Interviewer: The target is the regulatory protein MerR from Bacillales, possibly just one domain: MGPKKLANKFMISANTLRNYEAKELIPPAERSANGYRMYTERHEIYLACIQAMAPAFGMEVTTVVLHALQRNELEEALWVVREREVKLYEEKASLDQLVEELNSYADGSQAYDFNQRFRIHEVSRRTGVPKSAIRYWEKSGLFTTERDTDNEYRLYNESHLLKIKMIQILQSSVYSEETVKLKQSIARLEIQNLEQGIKVAERIRNHLNNTIKHQMIGLYYLHQLIRSLDI

The starting design is an 82-residue minibinder: DIKKKKLILQWISKKTGKVEEEELTPKEVVKKVKEITSSKKAIKLVEEFVKDIYSGEFDIDSPYASNIGSDPVNLHKFDDNQ

Predicted starting complex, target first:
């Protein structure tokens, strides 16, 4: 099968095919008598695996897994996948805790102080997120802090803490239009609108639930590839 | 050698609507982001991140050296610790 036909089948560019070959994610193309690139059924099995795994685990993890398989390191490949699955579970657990906290504010069982302000050290301590990451998330436009007029220190409020916790839950997410839209929704959260916060948390939950389904599909195609390699 | 460590630059292709990504050194990343977008904010974010990696103010091996940015570009460490 020629490069154009294979690329069209998997809805990728011919340049993407050459990049996968150059990165040793797929076997080298075979050559016809005239020197043209020709791809086999084995190339199709690799591409199906990459296409299923990349949206579920990201291209970095997919690359590590495929390279481990090419080195006949099956157990290493499986543990890399398991580690990413565990990270997803931890994010889901953190979201459950955040939703419980939001509900306790909304039903009045816990006080929510809209006027409280924190410096970056206290934010970092409460969230477990390093100060450097918090600063970069602000620089990327996910929130905007106010400045203390007396000393110009950044001041954070409870809305910023909520946003930081939500961004942290998405830290292992695969980059996509969906995650871009989720981060935009987080950025638009208003400090006094707990109902909005709960709705955005529900959208994050739906995203995590979709991710685990995609991980299951990715594992199916990973297994098909492993079977084809007889390892 | 920090100058040889790779980063992953990610963006949404305007032509296809698909995620594109490229594995690049920190110097290459700065050049590439200017080809992808005219956003001064995104370019500045990437330039500052590269500066902080070179200086050691941001640890490239940190799990938080991932998902820096979002729109129009996202920056992710390349974890080749297999």
């Amino acid at each position: 099968m020629g490069p154009k036909k294979l690329a069209n089948k998997f809805m990728i560019s011919a340049n993407t095919l050459r990049n996968y070959e150059a990165k040793e994610l797929i076997p080298p193309a075979e050559r016809s008598a005239n020197g043209y690139r020709m791809y086999t059924e084995r190339h199709e099995i690799y591409l199906a695996c990459i296409q299923a795994m990349a949206p579920a685990f990201g291209m970095e993890v997919t690359t590590v897994v495929l390279h481990a398989l090419q080195r006949n390191e099956l157990e290493e490949a499986l543990w890399v996948v398991r580690e990413r699955e565990v990270k997803l579970y931890e994010e889901k657990a953190s979201l459950d805790q955040l939703v419980e906290e939001l509900n306790s504010y909304a039903d009045g069982s816990q006080a929510y102080d809209f006027n409280q302000r924190f410096r970056i050290h206290e934010v970092s301590r409460r969230t477990g997120v390093p100060k450097s990451a918090i600063r970069y998330w602000e620089k990327s436009g996910l929130f905007t802090t106010e400045r203390d007029t007396d000393n110009e220190y950044r001041l954070y409020n409870e809305s910023h803490l909520l946003k930081i916790k939500m961004i942290q839950i998405l830290q292992s997410s695969v980059y996509s239009e969906e995650t871009v839209k989720l981060k935009q929704s987080i950025a638009r959260l208003e400090i006094q609108n707990l109902e909005q916060g709960i709705k955005v948390a529900e959208r994050i939950r739906n995203h995590l639930n979709n991710t685990i389904k995609h991980q299951m599909i990715g594992l199916y195609y990973l297994h098909q590839l492993i079977r084809s390699l007889d390892i | 050698d920090i100058k040889k460590k790779k980063l992953i630059l990610q963006w949404i292709s305007k032509k296809t609507g698909k995620v594109e990504e490229e594995e690049l050194t920190p110097k290459e990343v700065v050049k590439k982001v200017k080809e992808i977008t005219s956003s001064k904010k995104a370019i500045k974010l990437v330039e500052e991140f590269v500066k902080d990696i070179y200086s050691g103010e941001f640890d490239i091996d940190s799990p938080y050296a991932s998902n820096i940015g979002s729109d129009p570009v996202n920056l992710h460490k390349f974890d080749d610790n297999q």

Where do they meet?

Designer: Mostly along target helices. The binder's second helix faces the target's Tyr136 and Lys139, its third reaches Trp137 and Gln171, and its strands touch Met59, Glu60 and the loop residue Tyr175. All structures and outcomes here are computed, not measured.

Interviewer: Each trial builds on the best design so far, the reference. L45H+D71E+K77R: good idea or bad idea for binding?

Designer: Bad idea; predicted binding drops sharply. In the second helix, His45 loses leucine's packing on target Lys139, while binder Glu71 and Arg77 keep their predecessors' contacts. Hydrogen bonds to target Tyr136 and Gln168 also go, though no single replacement can be blamed.

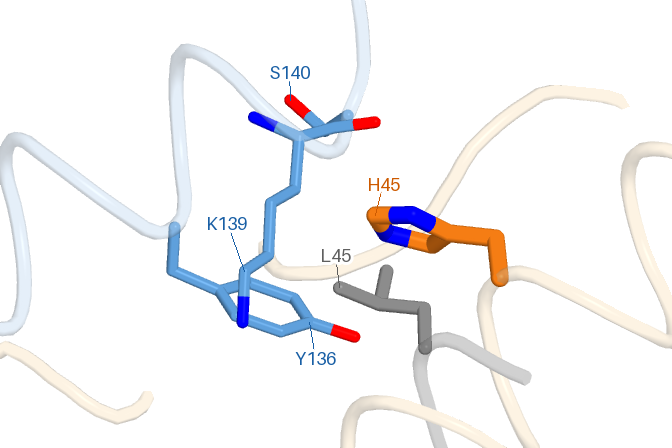
L45H beside target Tyr136, Lys139 and Ser140, with the old side chain gray, the new one orange and target residues blue. These views use one predicted model apiece and draw its polar contacts as dashes; the text goes by what most predictions agree on, which may be fewer bonds.

Interviewer: What's your best estimate for I8F+Y64F+D71W?

Designer: It weakens binding, by this estimate. Without a hydroxyl, Phe64 in the third helix loses the hydrogen bond to target Gln168, and it also leaves Trp137. Binder Phe8 gives up the packing on target Glu60, while binder Trp71 still rests on target Val180.

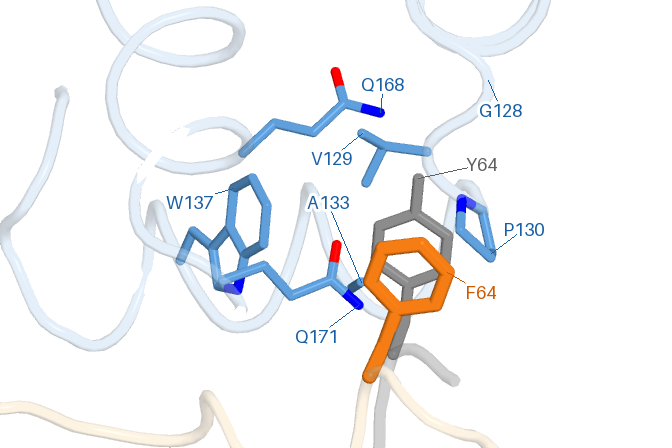
Y64F among target Val129, Pro130, Ala133, Trp137 and Gln168.

Interviewer: Is Q10K harmful or helpful?

Designer: Harmful, the prediction says. Lys10, on the first strand, still lies against target Tyr175 and adds a salt bridge to Glu60. But binder Phe49 loses its backbone hydrogen bond to target Tyr136, which may outweigh the new charge pair.

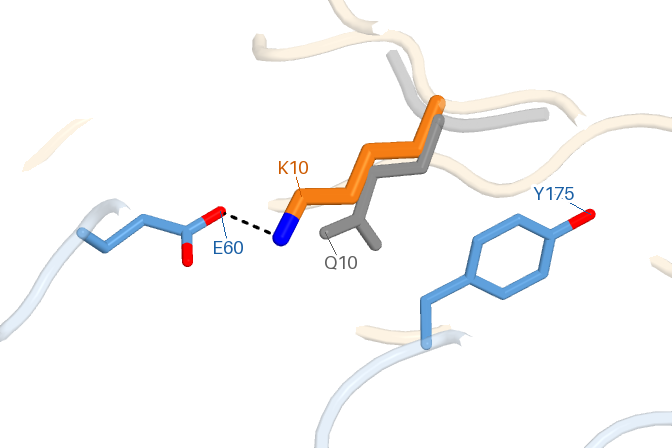
Q10K with target Glu60 and Tyr175.

Interviewer: Is I8L+E23F+P63R a good idea?

Designer: No, expected affinity falls steeply. On the strands, Leu8 trades target Glu60 for Met59, and Phe23 settles against target Lys23 and Met59. Loop residue Arg63 only grazes the target, as proline did. The binder shifts, and its Leu45 and Glu48 lose their hold on target Tyr136, perhaps too high a price for the new packing.

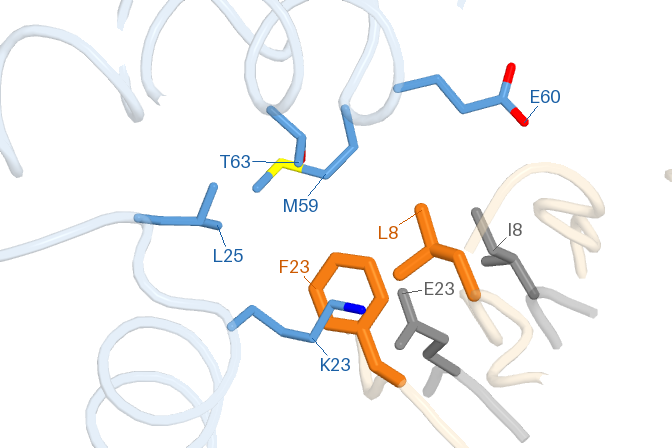
E23F and I8L near target Lys23, Met59 and Glu60.

Interviewer: Would G69W strengthen, weaken or preserve binding?

Designer: Weaken it, by this estimate. Gly69, in the third helix, only brushes target Ser140 and Lys183. Tryptophan packs against Lys183, and its backbone bonds to Ser140. Accommodating that ring may disturb other contacts, since the binder loses its grip on target Glu60 and hydrogen bonds to Met11 and Tyr136.

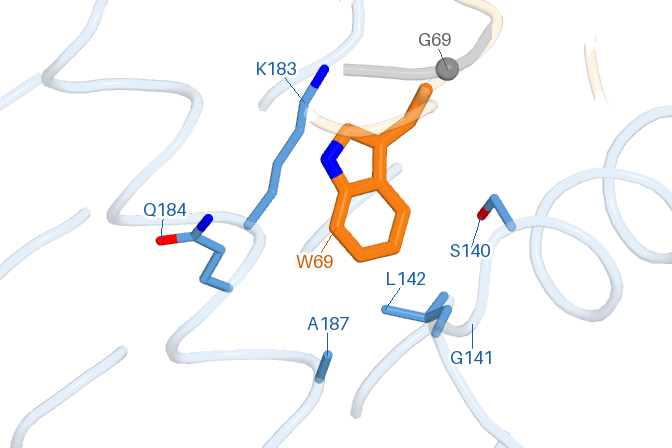
G69W near target Ser140, Lys183 and Gln184.

Interviewer: Does F49M help or harm?

Designer: It does considerable harm, in the model. Met49 still touches target Tyr136, but its backbone hydrogen bond there goes, as does that of binder Glu48. Binder Leu45 leaves the tyrosine too. A rigid aromatic ring probably seats the second helix better than a flexible methionine.

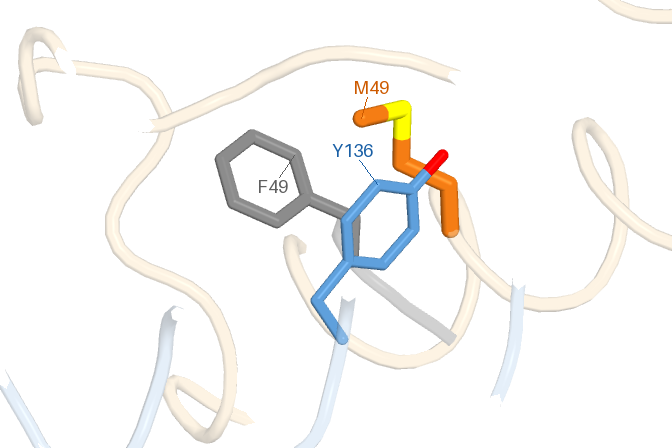
F49M beside target Tyr136.

Interviewer: G69L: good idea or bad?

Designer: Good idea; predicted affinity rises greatly, and this becomes the reference. Leu69 has no stable target contact, so direct contacts don't explain it. The binder repositions, its Ile12 moving from target Tyr175 to Val180 and its Asn67 packing against target Gln171 and Tyr175. Leucine may steady the helix better than glycine without tryptophan's bulk, but that is inference.

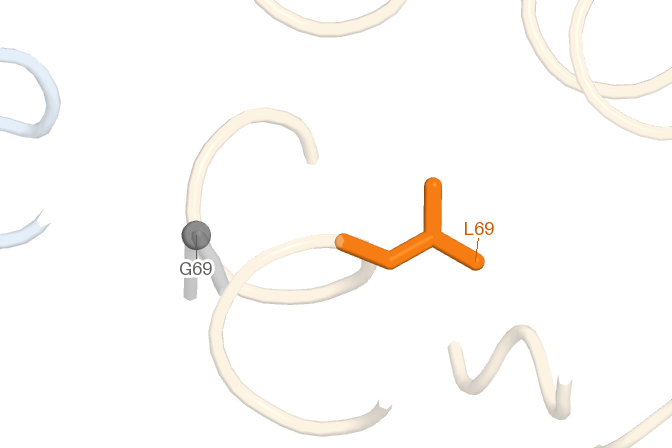
G69L, with the old binder laid onto the new pose and no target residue close enough to draw.

Interviewer: How would you estimate L45K+E48Q+N67Y?

Designer: Binding weakens markedly, by this estimate. Neutral Gln48 loses glutamate's salt bridge to target Lys139 and the backbone bond to Tyr136. Binder Lys45 swaps packing on Lys139 for a bond to target Ser140's backbone. In the third helix, Tyr67 reaches target Ser173 but gives up the hydrogen bond to Gln171. The pose moves, and the effects can't be separated.

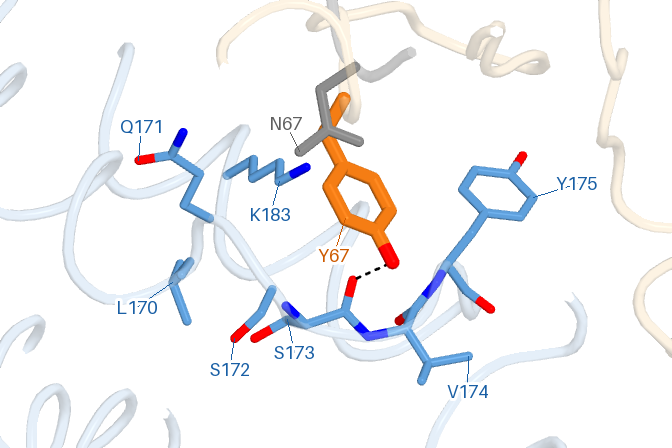
N67Y near target Gln171, Ser172, Ser173 and Tyr175.

Interviewer: Is K44S helpful or harmful?

Designer: Neither, apparently; modelled binding is about the same. Neither lysine nor serine at this second-helix position holds on to the target. Binder Phe78 picks up target Val180, but the reference keeps Lys44.

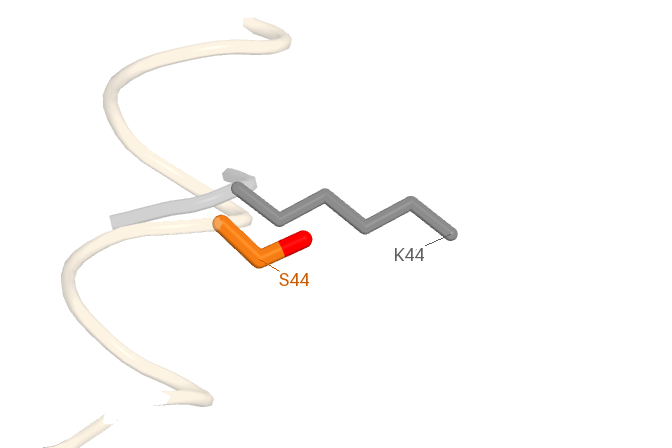
K44S, with no target residue close enough to draw.

Interviewer: Good idea or bad, A42L+F58L+N67F?

Designer: Bad; computed binding drops a long way. In the binder's loop, Leu58 loses phenylalanine's packing on target Ser132 and Tyr136. Binder Phe67 nestles against target Trp137 and Ile167 but cannot make asparagine's side-chain hydrogen bond to Gln171. Binder position 42 stays off the interface. The new hydrophobic contact apparently cannot offset the combined losses.

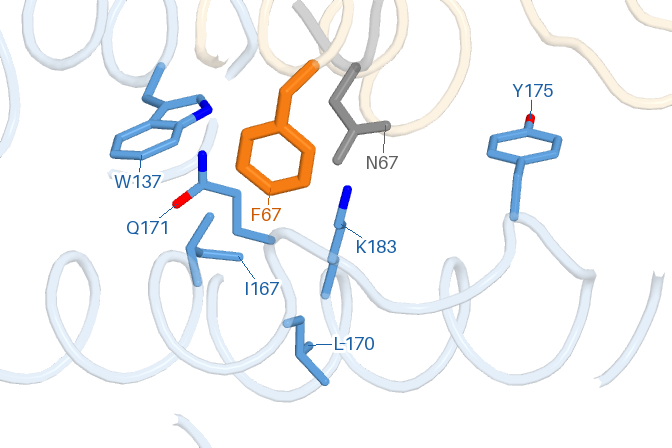
N67F among target Trp137, Ile167, Gln171 and Lys183.

Interviewer: What's your estimate for F78D?

Designer: It is predicted to weaken binding. Neither residue has a lasting target contact from this third-helix position, yet binder Glu48 and Phe49 lose their backbone bonds to target Tyr136. Local contacts don't explain that; the ring may support the binder's own fold.

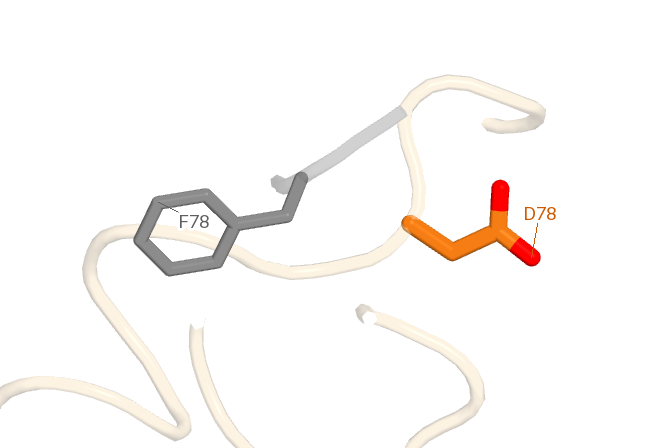
F78D, with the old binder laid onto the new pose and no target residue close enough to draw.

Interviewer: Is V19Q+Y64F+N74D harmful or helpful?

Designer: Very harmful, going by the prediction. Binder Phe64 and Asp74 keep their predecessors' contacts, while Gln19, on the second strand, moves from target Ser176 to Tyr175. Binder Asn67 and Asp71 lose contacts with that tyrosine, and Ile12 leaves target Val180. Rearrangement around this target loop may be the cost.

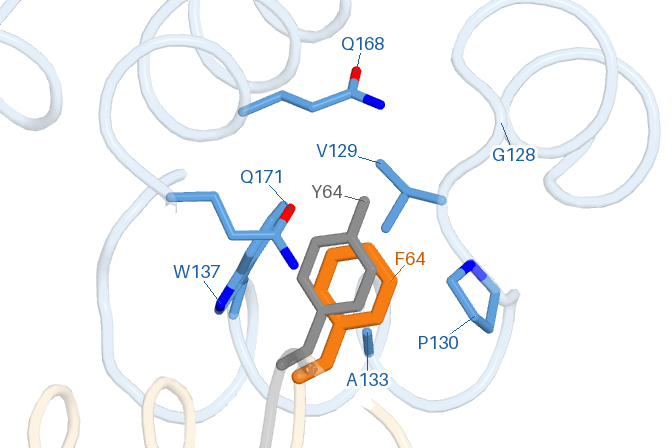
Y64F with target Val129, Pro130, Ala133, Trp137 and Gln171.

Interviewer: Is E48R a good idea for binding?

Designer: A bad one; expected affinity plunges. Binder Glu48 pairs with target Lys139, whereas arginine puts one positive charge beside another. The backbone bond to target Tyr136 disappears and the pose shifts. With the earlier combination containing Gln48, this suggests the position needs a negative charge.

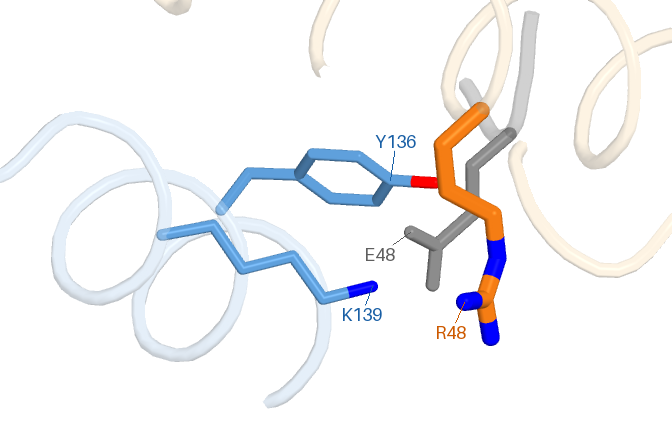
E48R beside target Tyr136 and Lys139.

Interviewer: Would you expect D52F to strengthen, weaken or preserve binding?

Designer: Weaken it severely, by this estimate. Asp52, in the second helix, hydrogen-bonds to target Tyr136. Phenylalanine packs against Tyr136 and Lys139 but has no polar group to keep that bond. The binder shifts, and its Glu48 and Phe49 lose their backbone bonds to the tyrosine, so a small polar partner seems to fit better.

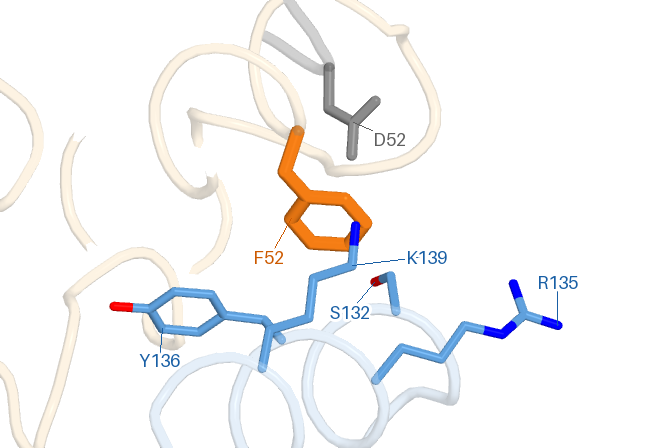
D52F near target Ser132, Arg135, Tyr136 and Lys139.

Interviewer: Does I2V+Q10F+P72L harm or help?

Designer: It helps, in the model, and becomes the reference. In the third helix, Pro72 only skims target Ser140, whereas leucine packs against Tyr136, Lys139 and Ser140. Binder Phe10 keeps glutamine's contact with target Tyr175, now with an aromatic ring, and binder Val19 gains a backbone bond to target Glu177. Binder position 2 stays clear of the target. Leu72 is a plausible contributor, but no trial isolates it.

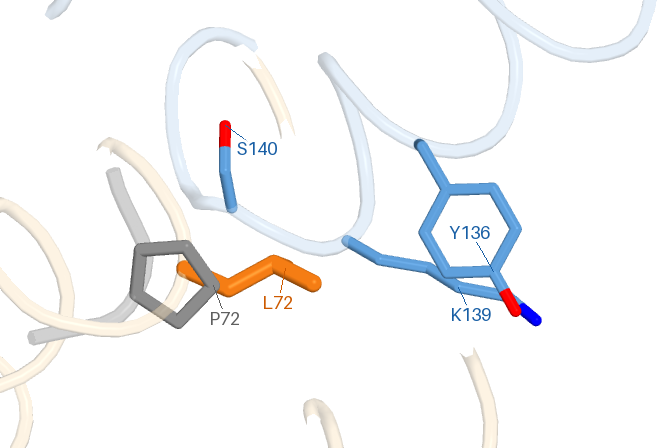
P72L with target Tyr136, Lys139 and Ser140.

Interviewer: E57L: good idea or bad?

Designer: Bad; it is predicted to fare far worse, though no reliable pose emerges. Glu57, in a binder loop, only grazes target Ser132, so its contacts don't explain the result.

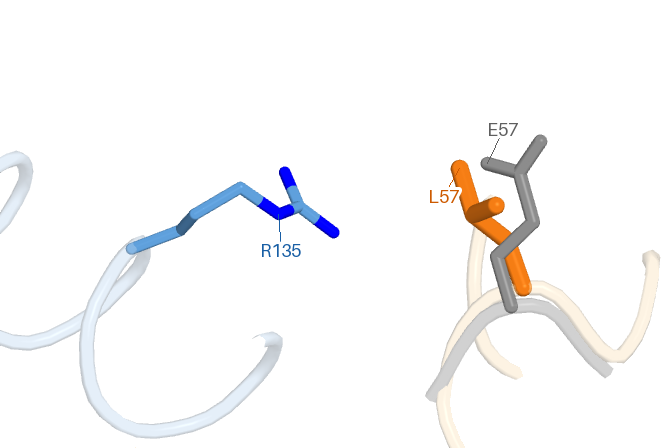
E57L near target Arg135, with the variant laid onto the earlier design's pose.

Interviewer: Which design is best overall?

Designer: The one carrying I2V+Q10F+G69L+P72L. It is predicted to bind far better than the start, with a confidently modelled interface.

Its sequence is: DVKKKKLILFWISKKTGKVEEEELTPKEVVKKVKEITSSKKAIKLVEEFVKDIYSGEFDIDSPYASNILSDLVNLHKFDDNQ

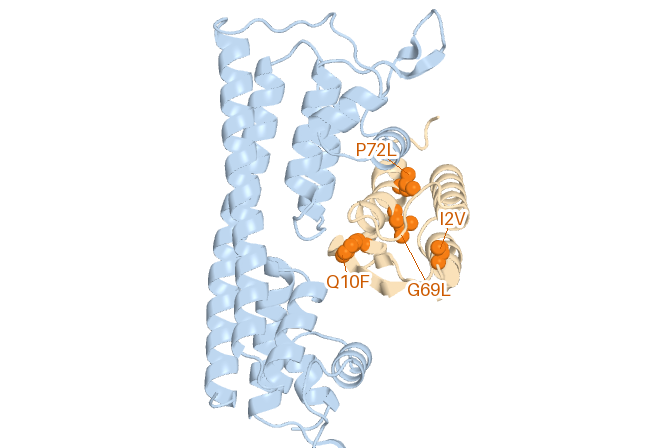
The whole final complex, with the target pale blue, the binder pale orange and side chains that differ from the start as orange spheres.

Interviewer: So what does this target want from a binder?

Designer: The predictions favor a close fit around target Tyr136 and Lys139. On the binder, that means an acidic residue at 48, an aromatic ring at 49 and a small hydrogen-bonding side chain at 52, with Leu45, Phe58 and Leu72 packing nearby. Binder Tyr64 and Ile68 cover target Ala133 and Trp137. Polar binder residues Asn67, Asp71 and Asn74 bond to target Gln171 or Tyr175, while hydrophobic Phe10, Ile12 and Val19 meet the stretch from Tyr175 to Val180.

They also favor leucine over glycine or tryptophan at binder position 69, and keeping Glu57 and Phe78. Avoid a positive charge facing target Lys139, an aromatic ring in place of binder Asp52, and new contacts that come at the expense of the hydrogen bonds to target Tyr136.